GTP cyclohydrolase 1 feedback regulatory protein, from Metazoa (the sequence shown may be one domain of it).

Target sequence: MPYILISTQIRLETGPTMVGDEYSDPSIMNYLGARKITVLGNNFSEYHVDEPPRLVLDKLDKIGYRVVSMTGVGQTLVWCLHKESSNTL

Starting binder: HSLRYLILRHQFSFYLRGFDPNDPEAFLDNFPDLSEEDLEELEEEADEALDELEELAEDGDEDVRNFADVVRDFKDFLKKARRIVRRRS

Computed backbone of the complex, before any changes:
Amino acid sequence: MPYILISTQIRLETGPTMVGDEYSDPSIMNYLGARKITVLGNNFSEYHVDEPPRLVLDKLDKIGYRVVSMTGVGQTLVWCLHKESSNTL
Amino acid sequence: HSLRYLILRHQFSFYLRGFDPNDPEAFLDNFPDLSEEDLEELEEEADEALDELEELAEDGDEDVRNFADVVRDFKDFLKKARRIVRRRS
Repeated sequence: MPYILISTQIRLETGPTMVGDEYSDPSIMNYLGARKITVLGNNFSEYHVDEPPRLVLDKLDKIGYRVVSMTGVGQTLVWCLHKESSNTL
Repeated sequence: HSLRYLILRHQFSFYLRGFDPNDPEAFLDNFPDLSEEDLEELEEEADEALDELEELAEDGDEDVRNFADVVRDFKDFLKKARRIVRRRS
């Protein structure tokens, strides 16, 4: 769980921002204000935040996550963030 | 689930939310800025993602295989959507 993914549609400035997956750390999801929803007819679950990705990225930065890559398909942007598991390094 | 699988899920999840293979007009109404060229590029990216998903599914992960099937259906659907955009132009 040192990685977290977030994604959004680049043409929607107000969100929603999709965060994580069905196995994401619930304490981080609560911190982000995320709600779990089911997509694809209950085959997959993911969290949504009714905030733009900029605010979600700022919240993750405050708890030690750093963007390590960014990719996209069509109008979707995906950020991969990583948090070091140790503060002593 | 591998990080690559989760990235692919994030890349396509927005397009697949509420996806109805029998109603390409509704899809296009939800994404009015997609040109025929955009749809062609998206189809190519879905095809590349399908290759990756099939490789990832070699481990026997049913969730990965089911998602590959959804992406395959979406790829075939995009061919229909492209024809509609072509007729509208």

Every structure and every outcome below is computed, not measured, so real binding may behave differently.

## Round 1: R9N and F14L

The starting design is the first template, and this round makes two mutations in its helix 1, R9N and F14L. The double mutant ranks far lower, so the template stays. In the template, binder R9 forms a salt bridge with target E22, packs against target F44 and hydrogen-bonds to the backbone of target S45, while binder F14 packs on target Q9 and L12. The mutant's pose is too uncertain to read new contacts. Asparagine carries no charge to pair with E22, which may be part of the loss, but the two mutations can't be separated here.

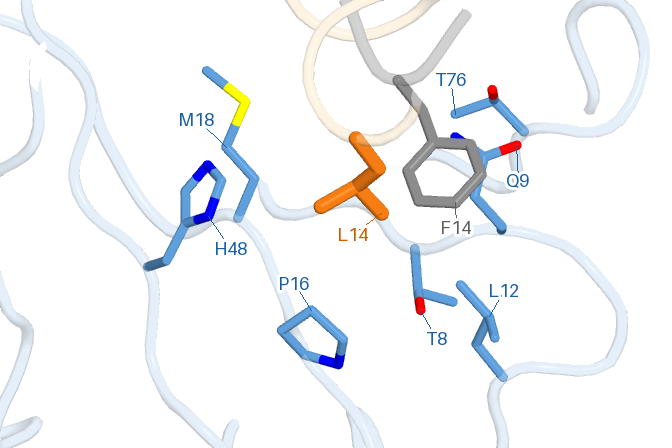
F14L beside target residues T8, Q9, L12, P16, M18, H48 and T76, with the old side chain in gray, the new one in orange and the target in blue. These views use one predicted model apiece and draw its polar contacts as dashes; the text counts only contacts that most of the models share.

## Round 2: R9H and F14V

The same two helix 1 positions change again, now as R9H and F14V. Predicted affinity falls, and the starting design remains the template. What is at stake is unchanged: the binder's R9 contacts with target E22, F44 and S45, and its F14 packing on target Q9 and L12. Again the model doesn't settle on a pose that shows what replaces them. Valine is much smaller than phenylalanine and probably covers less of the target, though the share owed to each mutation stays unknown.

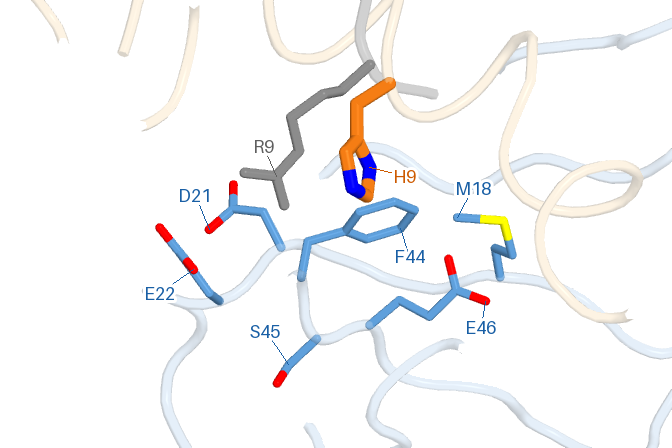
R9H and the surrounding target residues M18, D21, E22, F44, S45 and E46.

## Round 3: H10R

H10R is a single mutation in helix 1. It ranks about level with the template, which is kept. Binder H10 sits among target L5, I6, S7, M18, V19 and V78, with hydrogen bonds to S7 and to the backbone of G20. The arginine still packs on L5, S7 and M18, and it hydrogen-bonds to the backbone of L5. Elsewhere, binder R9 loses its bond to the backbone of target S45, while binder D38 gains a salt bridge with target R11. Gains and losses seem to cancel.

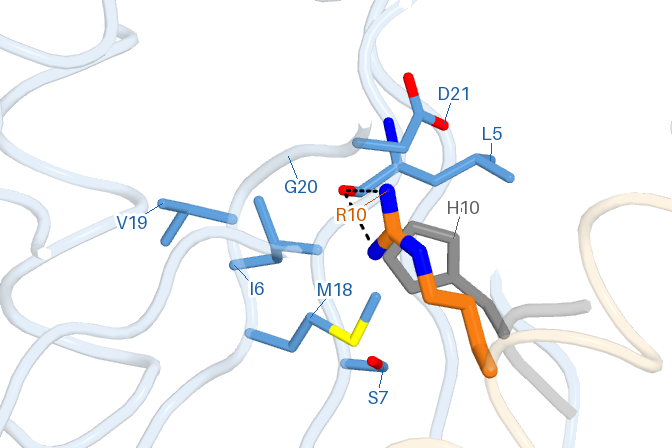
H10R with target residues L5, I6, S7, M18, V19, G20 and D21.

## Round 4: R17H

Further along helix 1, R17H replaces a long charged side chain with a shorter aromatic one. In silico the mutant performs much like the template, which carries on unchanged. Binder R17 packs on target H48; the new histidine packs on target I37 instead. Binder F14 meanwhile picks up target T17 and H48, so H48 is still covered. That may be why the swap costs so little.

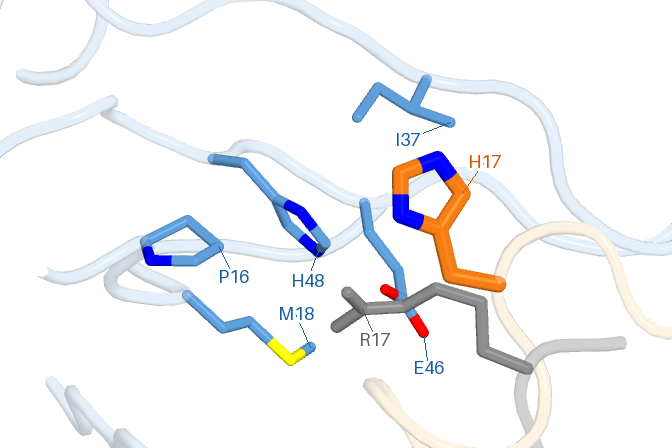
R17H near target residues P16, M18, I37, E46 and H48.

## Round 5: E45W and F67L

This round pairs E45W in helix 3 with F67L in helix 4. The result is inferior to the template by the score, and the template stays. Beforehand, binder E45 packs on target V73 and binder F67 packs on target F44. Neither new side chain is placed with confidence, so its contacts can't be described. F67L gives up an aromatic ring that faces another aromatic residue, a plausible cost, but the tryptophan could equally be to blame.

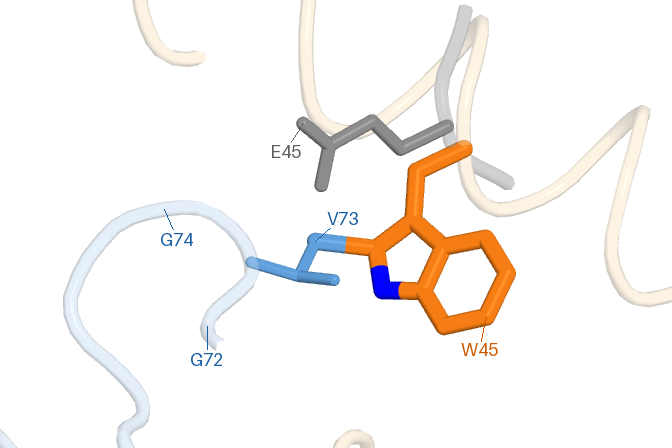
E45W with target residues G72, V73 and G74.

## Round 6: S13N

S13N makes a small polar residue in helix 1 slightly larger. Predicted affinity is essentially unchanged, and the template is kept. Binder S13 packs on target M18 and hydrogen-bonds to target E46. Asparagine is polar too, yet it has only slight contact with either residue. The contacts alone would suggest a small loss, and they don't explain why the ranking holds.

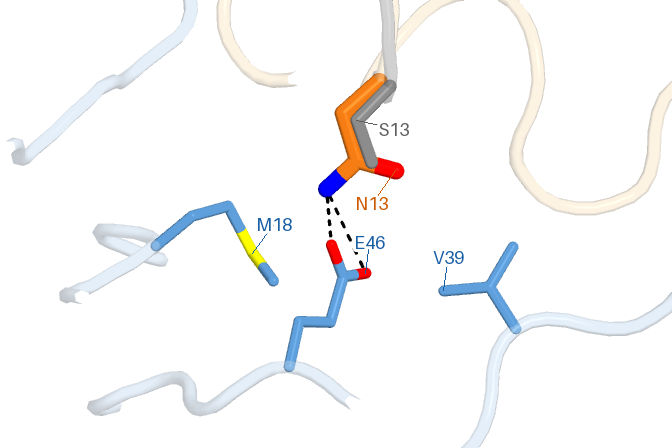
S13N beside target residues M18, V39 and E46.

## Round 7: L3I and I7M

Two greasy residues in helix 1 are exchanged for other greasy ones: L3I and I7M. The pair is expected to bind about as well as the template, which stays in place. Binder L3 and I7 both pack on target L5. The new I3 has no lasting contact with the target, whereas M7 reaches target T71 and V78. Keeping a hydrophobic side chain at position 7 may offset what is lost at position 3, though only the combined effect is known.

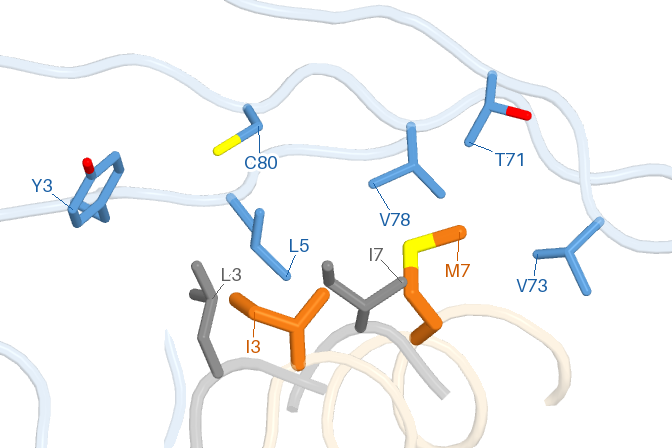
L3I and I7M with target residues Y3, L5, T71, V73, V78 and C80.

## Round 8: R9G and R17M

Both mutations, R9G and R17M, remove a positive charge from helix 1. The double mutant underperforms the template in silico and is dropped. Binder R9 brings its salt bridge with target E22, its packing on F44 and its bond to the backbone of S45; binder R17 packs on target H48. The new contacts are not resolved. Glycine has no side chain with which to replace any of R9's interactions, a likely contributor, but R17M can't be cleared of blame.

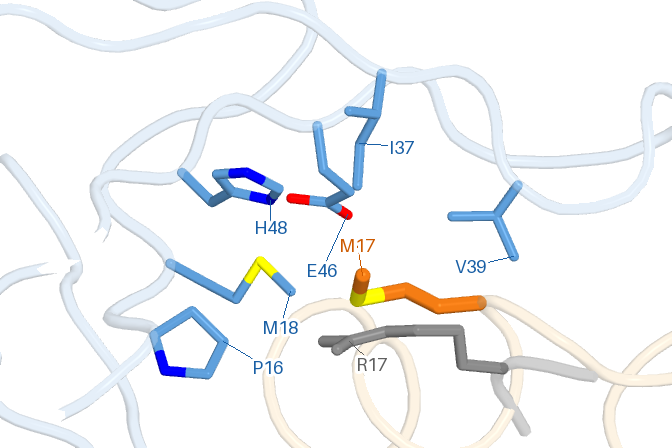
R17M among target residues P16, M18, I37, V39, E46 and H48.

## Round 9: F31Y

F31Y adds a single hydroxyl group to an aromatic residue in a binder loop. It ranks far higher than the starting design and becomes the new template. Binder F31 has only a glancing contact with target Q9. Y31 hydrogen-bonds to Q9 and packs on both Q9 and target R11. Elsewhere, binder F14 now packs on target H48 and binder V70 on target L40. The likeliest reason is that tyrosine keeps the ring while adding polarity that suits a polar patch of the target.

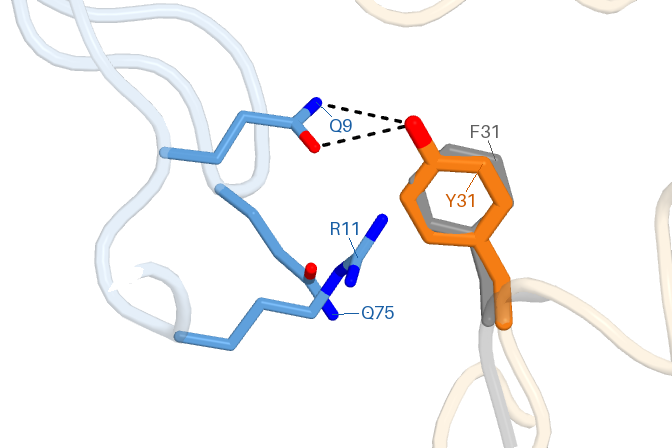
F31Y with target residues Q9, R11 and Q75.

## Round 10: F14V and L42M

On the F31Y template, F14V in helix 1 is combined with L42M in helix 3. The predicted affinity drops steeply, and the F31Y design remains the template. Binder F14 packs on target S7, T8, Q9, L12, P16, M18 and H48; V14 keeps only Q9 and P16. Position 42 has little contact either way, first with target V73, then with R11. The whole pose also shifts, and binder L3, I7 and H10 lose packing on target Y3, L5 and V78 respectively. The smaller valine probably leaves much of the pocket unfilled, though L42M is not ruled out as a contributor.

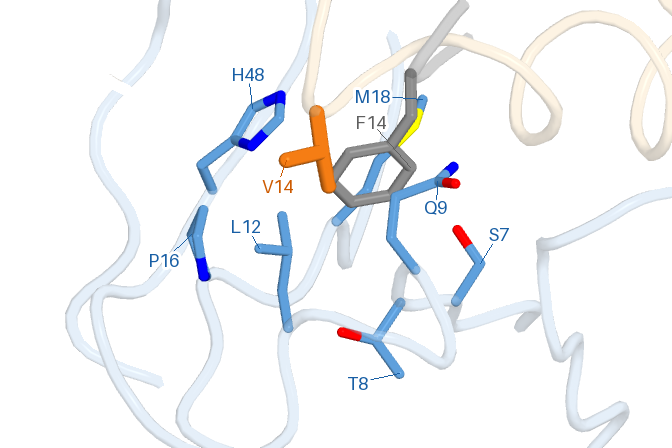
F14V surrounded by target residues S7, T8, Q9, L12, P16, M18 and H48.

## Round 11: L34F and V70Y

L34F, in a loop, and V70Y, in helix 4, both introduce larger aromatic side chains. Together they outperform the template in silico by a plain margin, and both are carried forward. Binder L34 has slight contact with target Q75, while F34 packs firmly on it. Position 70 packs on target L40 before and after. Binder Y15 also gains a hydrogen bond to the backbone of target V73, and binder L42 packs on V73. Larger side chains may simply cover more of the target, but the gain can't be assigned to either one.

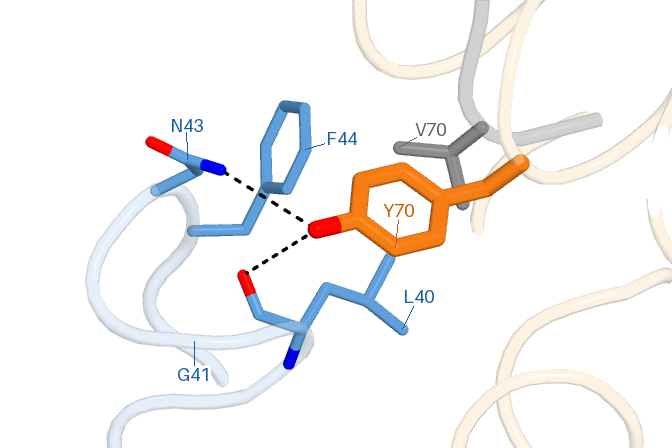
V70Y with target residues L40, G41, N43 and F44.

## Round 12: Y15E

Now carrying F31Y, L34F and V70Y, the template takes Y15E in helix 1. The mutant is expected to be a far weaker binder and is discarded. Binder Y15 uses its side chain to hydrogen-bond to the backbone of target V73 and Q75. E15 has only faint contact with target Q9 and Q75. Binder L3, I7 and H10 also lose packing on target Y3, L5 and V78, despite new contacts such as a hydrogen bond from binder S13 to target H48. Losing the tyrosine's ring and its bonds is the probable cause.

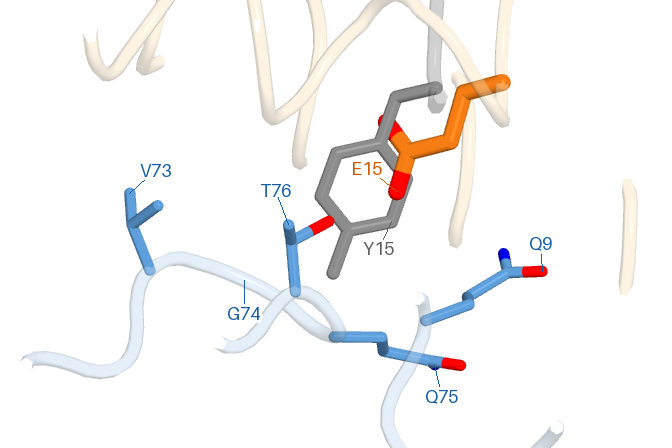
Y15E near target residues Q9, V73, G74, Q75 and T76.

## Round 13: R9E

R9E reverses the charge at position 9, this time with no second mutation. It ranks lower than the template, which is retained. The salt bridge to target E22, the packing on F44 and the bond to the backbone of S45 all go. E9 packs on target M18 instead and lies close to target E46, which has the same charge. Putting a negative side chain into a negatively charged part of the target is probably unfavorable.

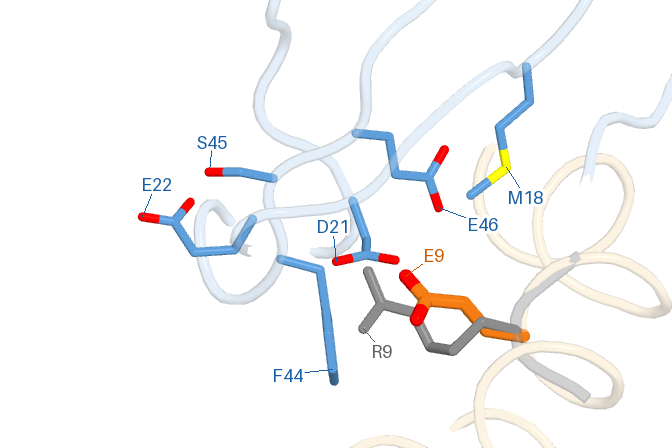
R9E with target residues M18, D21, E22, F44, S45 and E46.

## Round 14: Y15A and F34V

Y15A and F34V each cut an aromatic side chain down to a small one. By the score the pair is far inferior, so the template holds. Binder Y15 loses its hydrogen bonds to the backbone of target V73 and Q75, and binder F34 its packing on Q75; neither replacement makes a lasting contact. The pose shifts, and binder L3, I7 and H10 again lose packing on target Y3, L5 and V78. Alanine can't supply the tyrosine's polar contacts, which probably matters, but F34V may add to the damage.

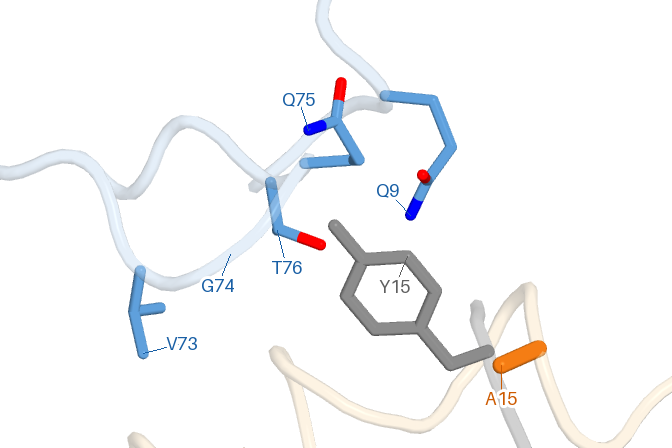
Y15A beside target residues Q9, V73, G74, Q75 and T76.

## Round 15: S13L and D33H

S13L in helix 1 is joined by D33H in a loop. Predicted affinity declines, and the template is unchanged. Binder S13 hydrogen-bonds to target E46; L13 packs on target V39, L40 and E46 instead. H33 has no lasting contact, and D33 had little, with target Q75. Other bonds disappear, from binder R17 to target H48 and from binder Y31 to target R11. Extra greasy packing may not repay lost polar contacts, though the two mutations remain entangled.

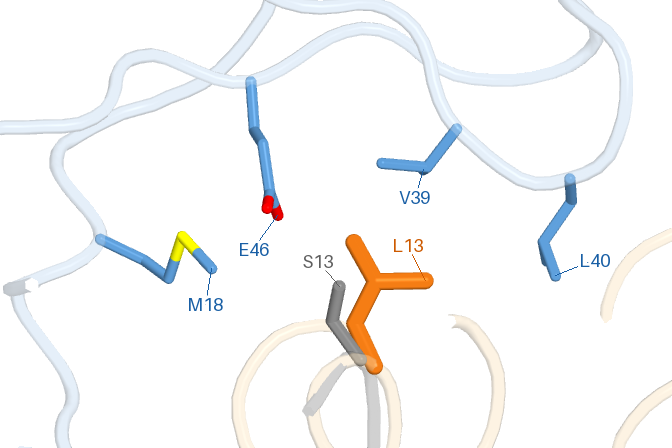
S13L with target residues M18, V39, L40 and E46.

## Round 16: I7N

I7N puts a polar side chain where helix 1 had a greasy one. The ranking barely moves, and the template stays. Binder I7 packs on target L5, whereas N7 only grazes L5, T71 and V78. Binder R17 also loses a salt bridge with target E46. These changes look unfavorable, so the contacts don't explain the near-equal result.

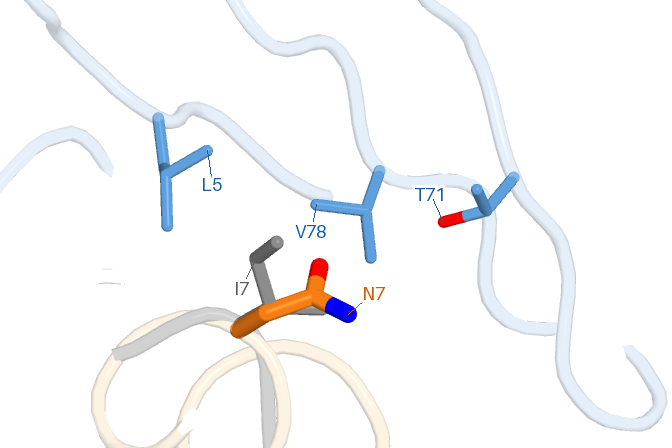
I7N with target residues L5, T71 and V78.

## Round 17: Y15N

Position 15 is changed once more, by Y15N alone. The mutant falls far below the template, which is kept. The hydrogen bonds from binder Y15 to the backbone of target V73 and Q75 vanish, leaving N15 in slight contact with target Q9. The pose shifts, with the same losses at binder L3, I7 and H10. Asparagine is polar but much smaller than tyrosine, so polarity alone seems not to be enough.

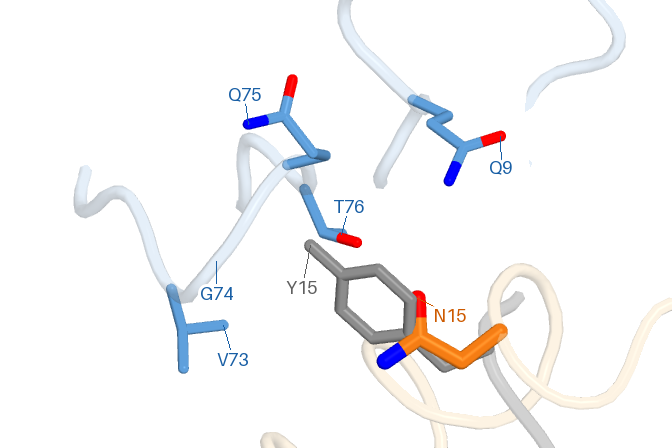
Y15N and target residues Q9, V73, G74, Q75 and T76.

## Round 18: N30D

N30D adds a negative charge to helix 2, close to the positively charged target R11. In silico it is on a par with the template, which is not replaced. Both N30 and D30 have only marginal contact with R11. The contact is probably too slight for the charge to count for much.

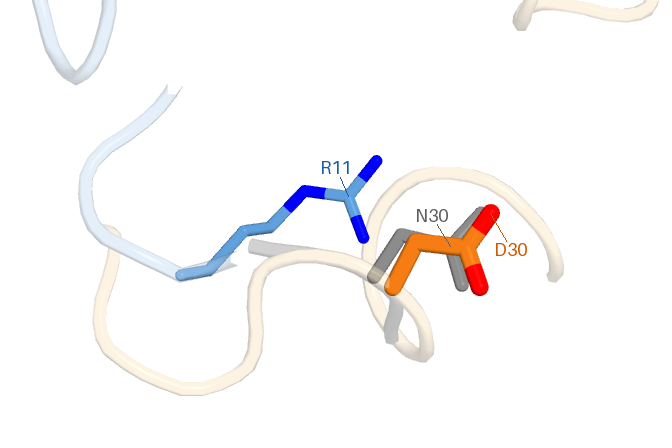
N30D beside target residue R11.

## The final design

The best design overall is the one from round 11, carrying F31Y, L34F and V70Y. It is predicted to bind far better than the starting design.

Final binder: HSLRYLILRHQFSFYLRGFDPNDPEAFLDNYPDFSEEDLEELEEEADEALDELEELAEDGDEDVRNFADYVRDFKDFLKKARRIVRRRS

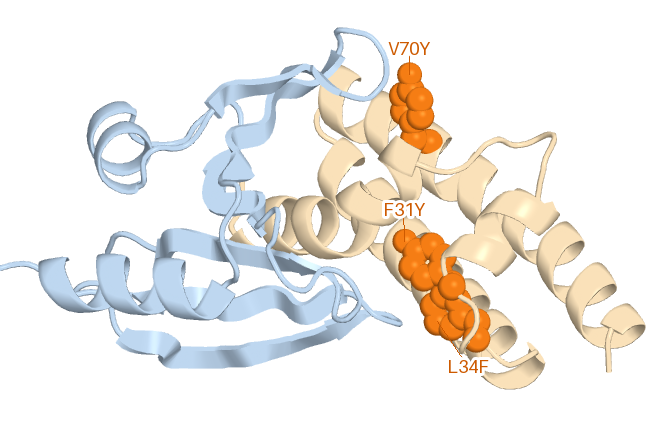
The whole final complex, with the target in pale blue, the binder in pale orange and the side chains that differ from the start as orange spheres.

## What this target wants from a binder

The predictions favor a helix 1 that keeps Y15, whose side chain bonds to the backbone of target V73 and Q75. Glutamate and asparagine each fail badly there on their own, so a safe plan needs both the ring and its polar group. R9 should stay positive to meet target E22: reversing its charge costs predicted affinity, and every other replacement tried sits in a pair that ranks lower. F14 appears to need a large aromatic side chain, since each pair that shrinks it loses, though it was never tested alone.

In the loops, tyrosine at position 31 is the clearest gain, suiting target Q9 and R11. Phenylalanine at 34 and tyrosine at 70 are favored as a pair, over target Q75 and L40. F67 is best left aromatic against target F44, on weaker evidence.

Positions 7, 10 and 17 tolerate some change, as do S13 to asparagine and N30 to aspartate, so they offer room to adjust other properties. The main things to avoid are negative charge near target E22 and E46, small side chains at 14 and 15, and trading S13 for a greasy residue, although that last warning rests on a paired test.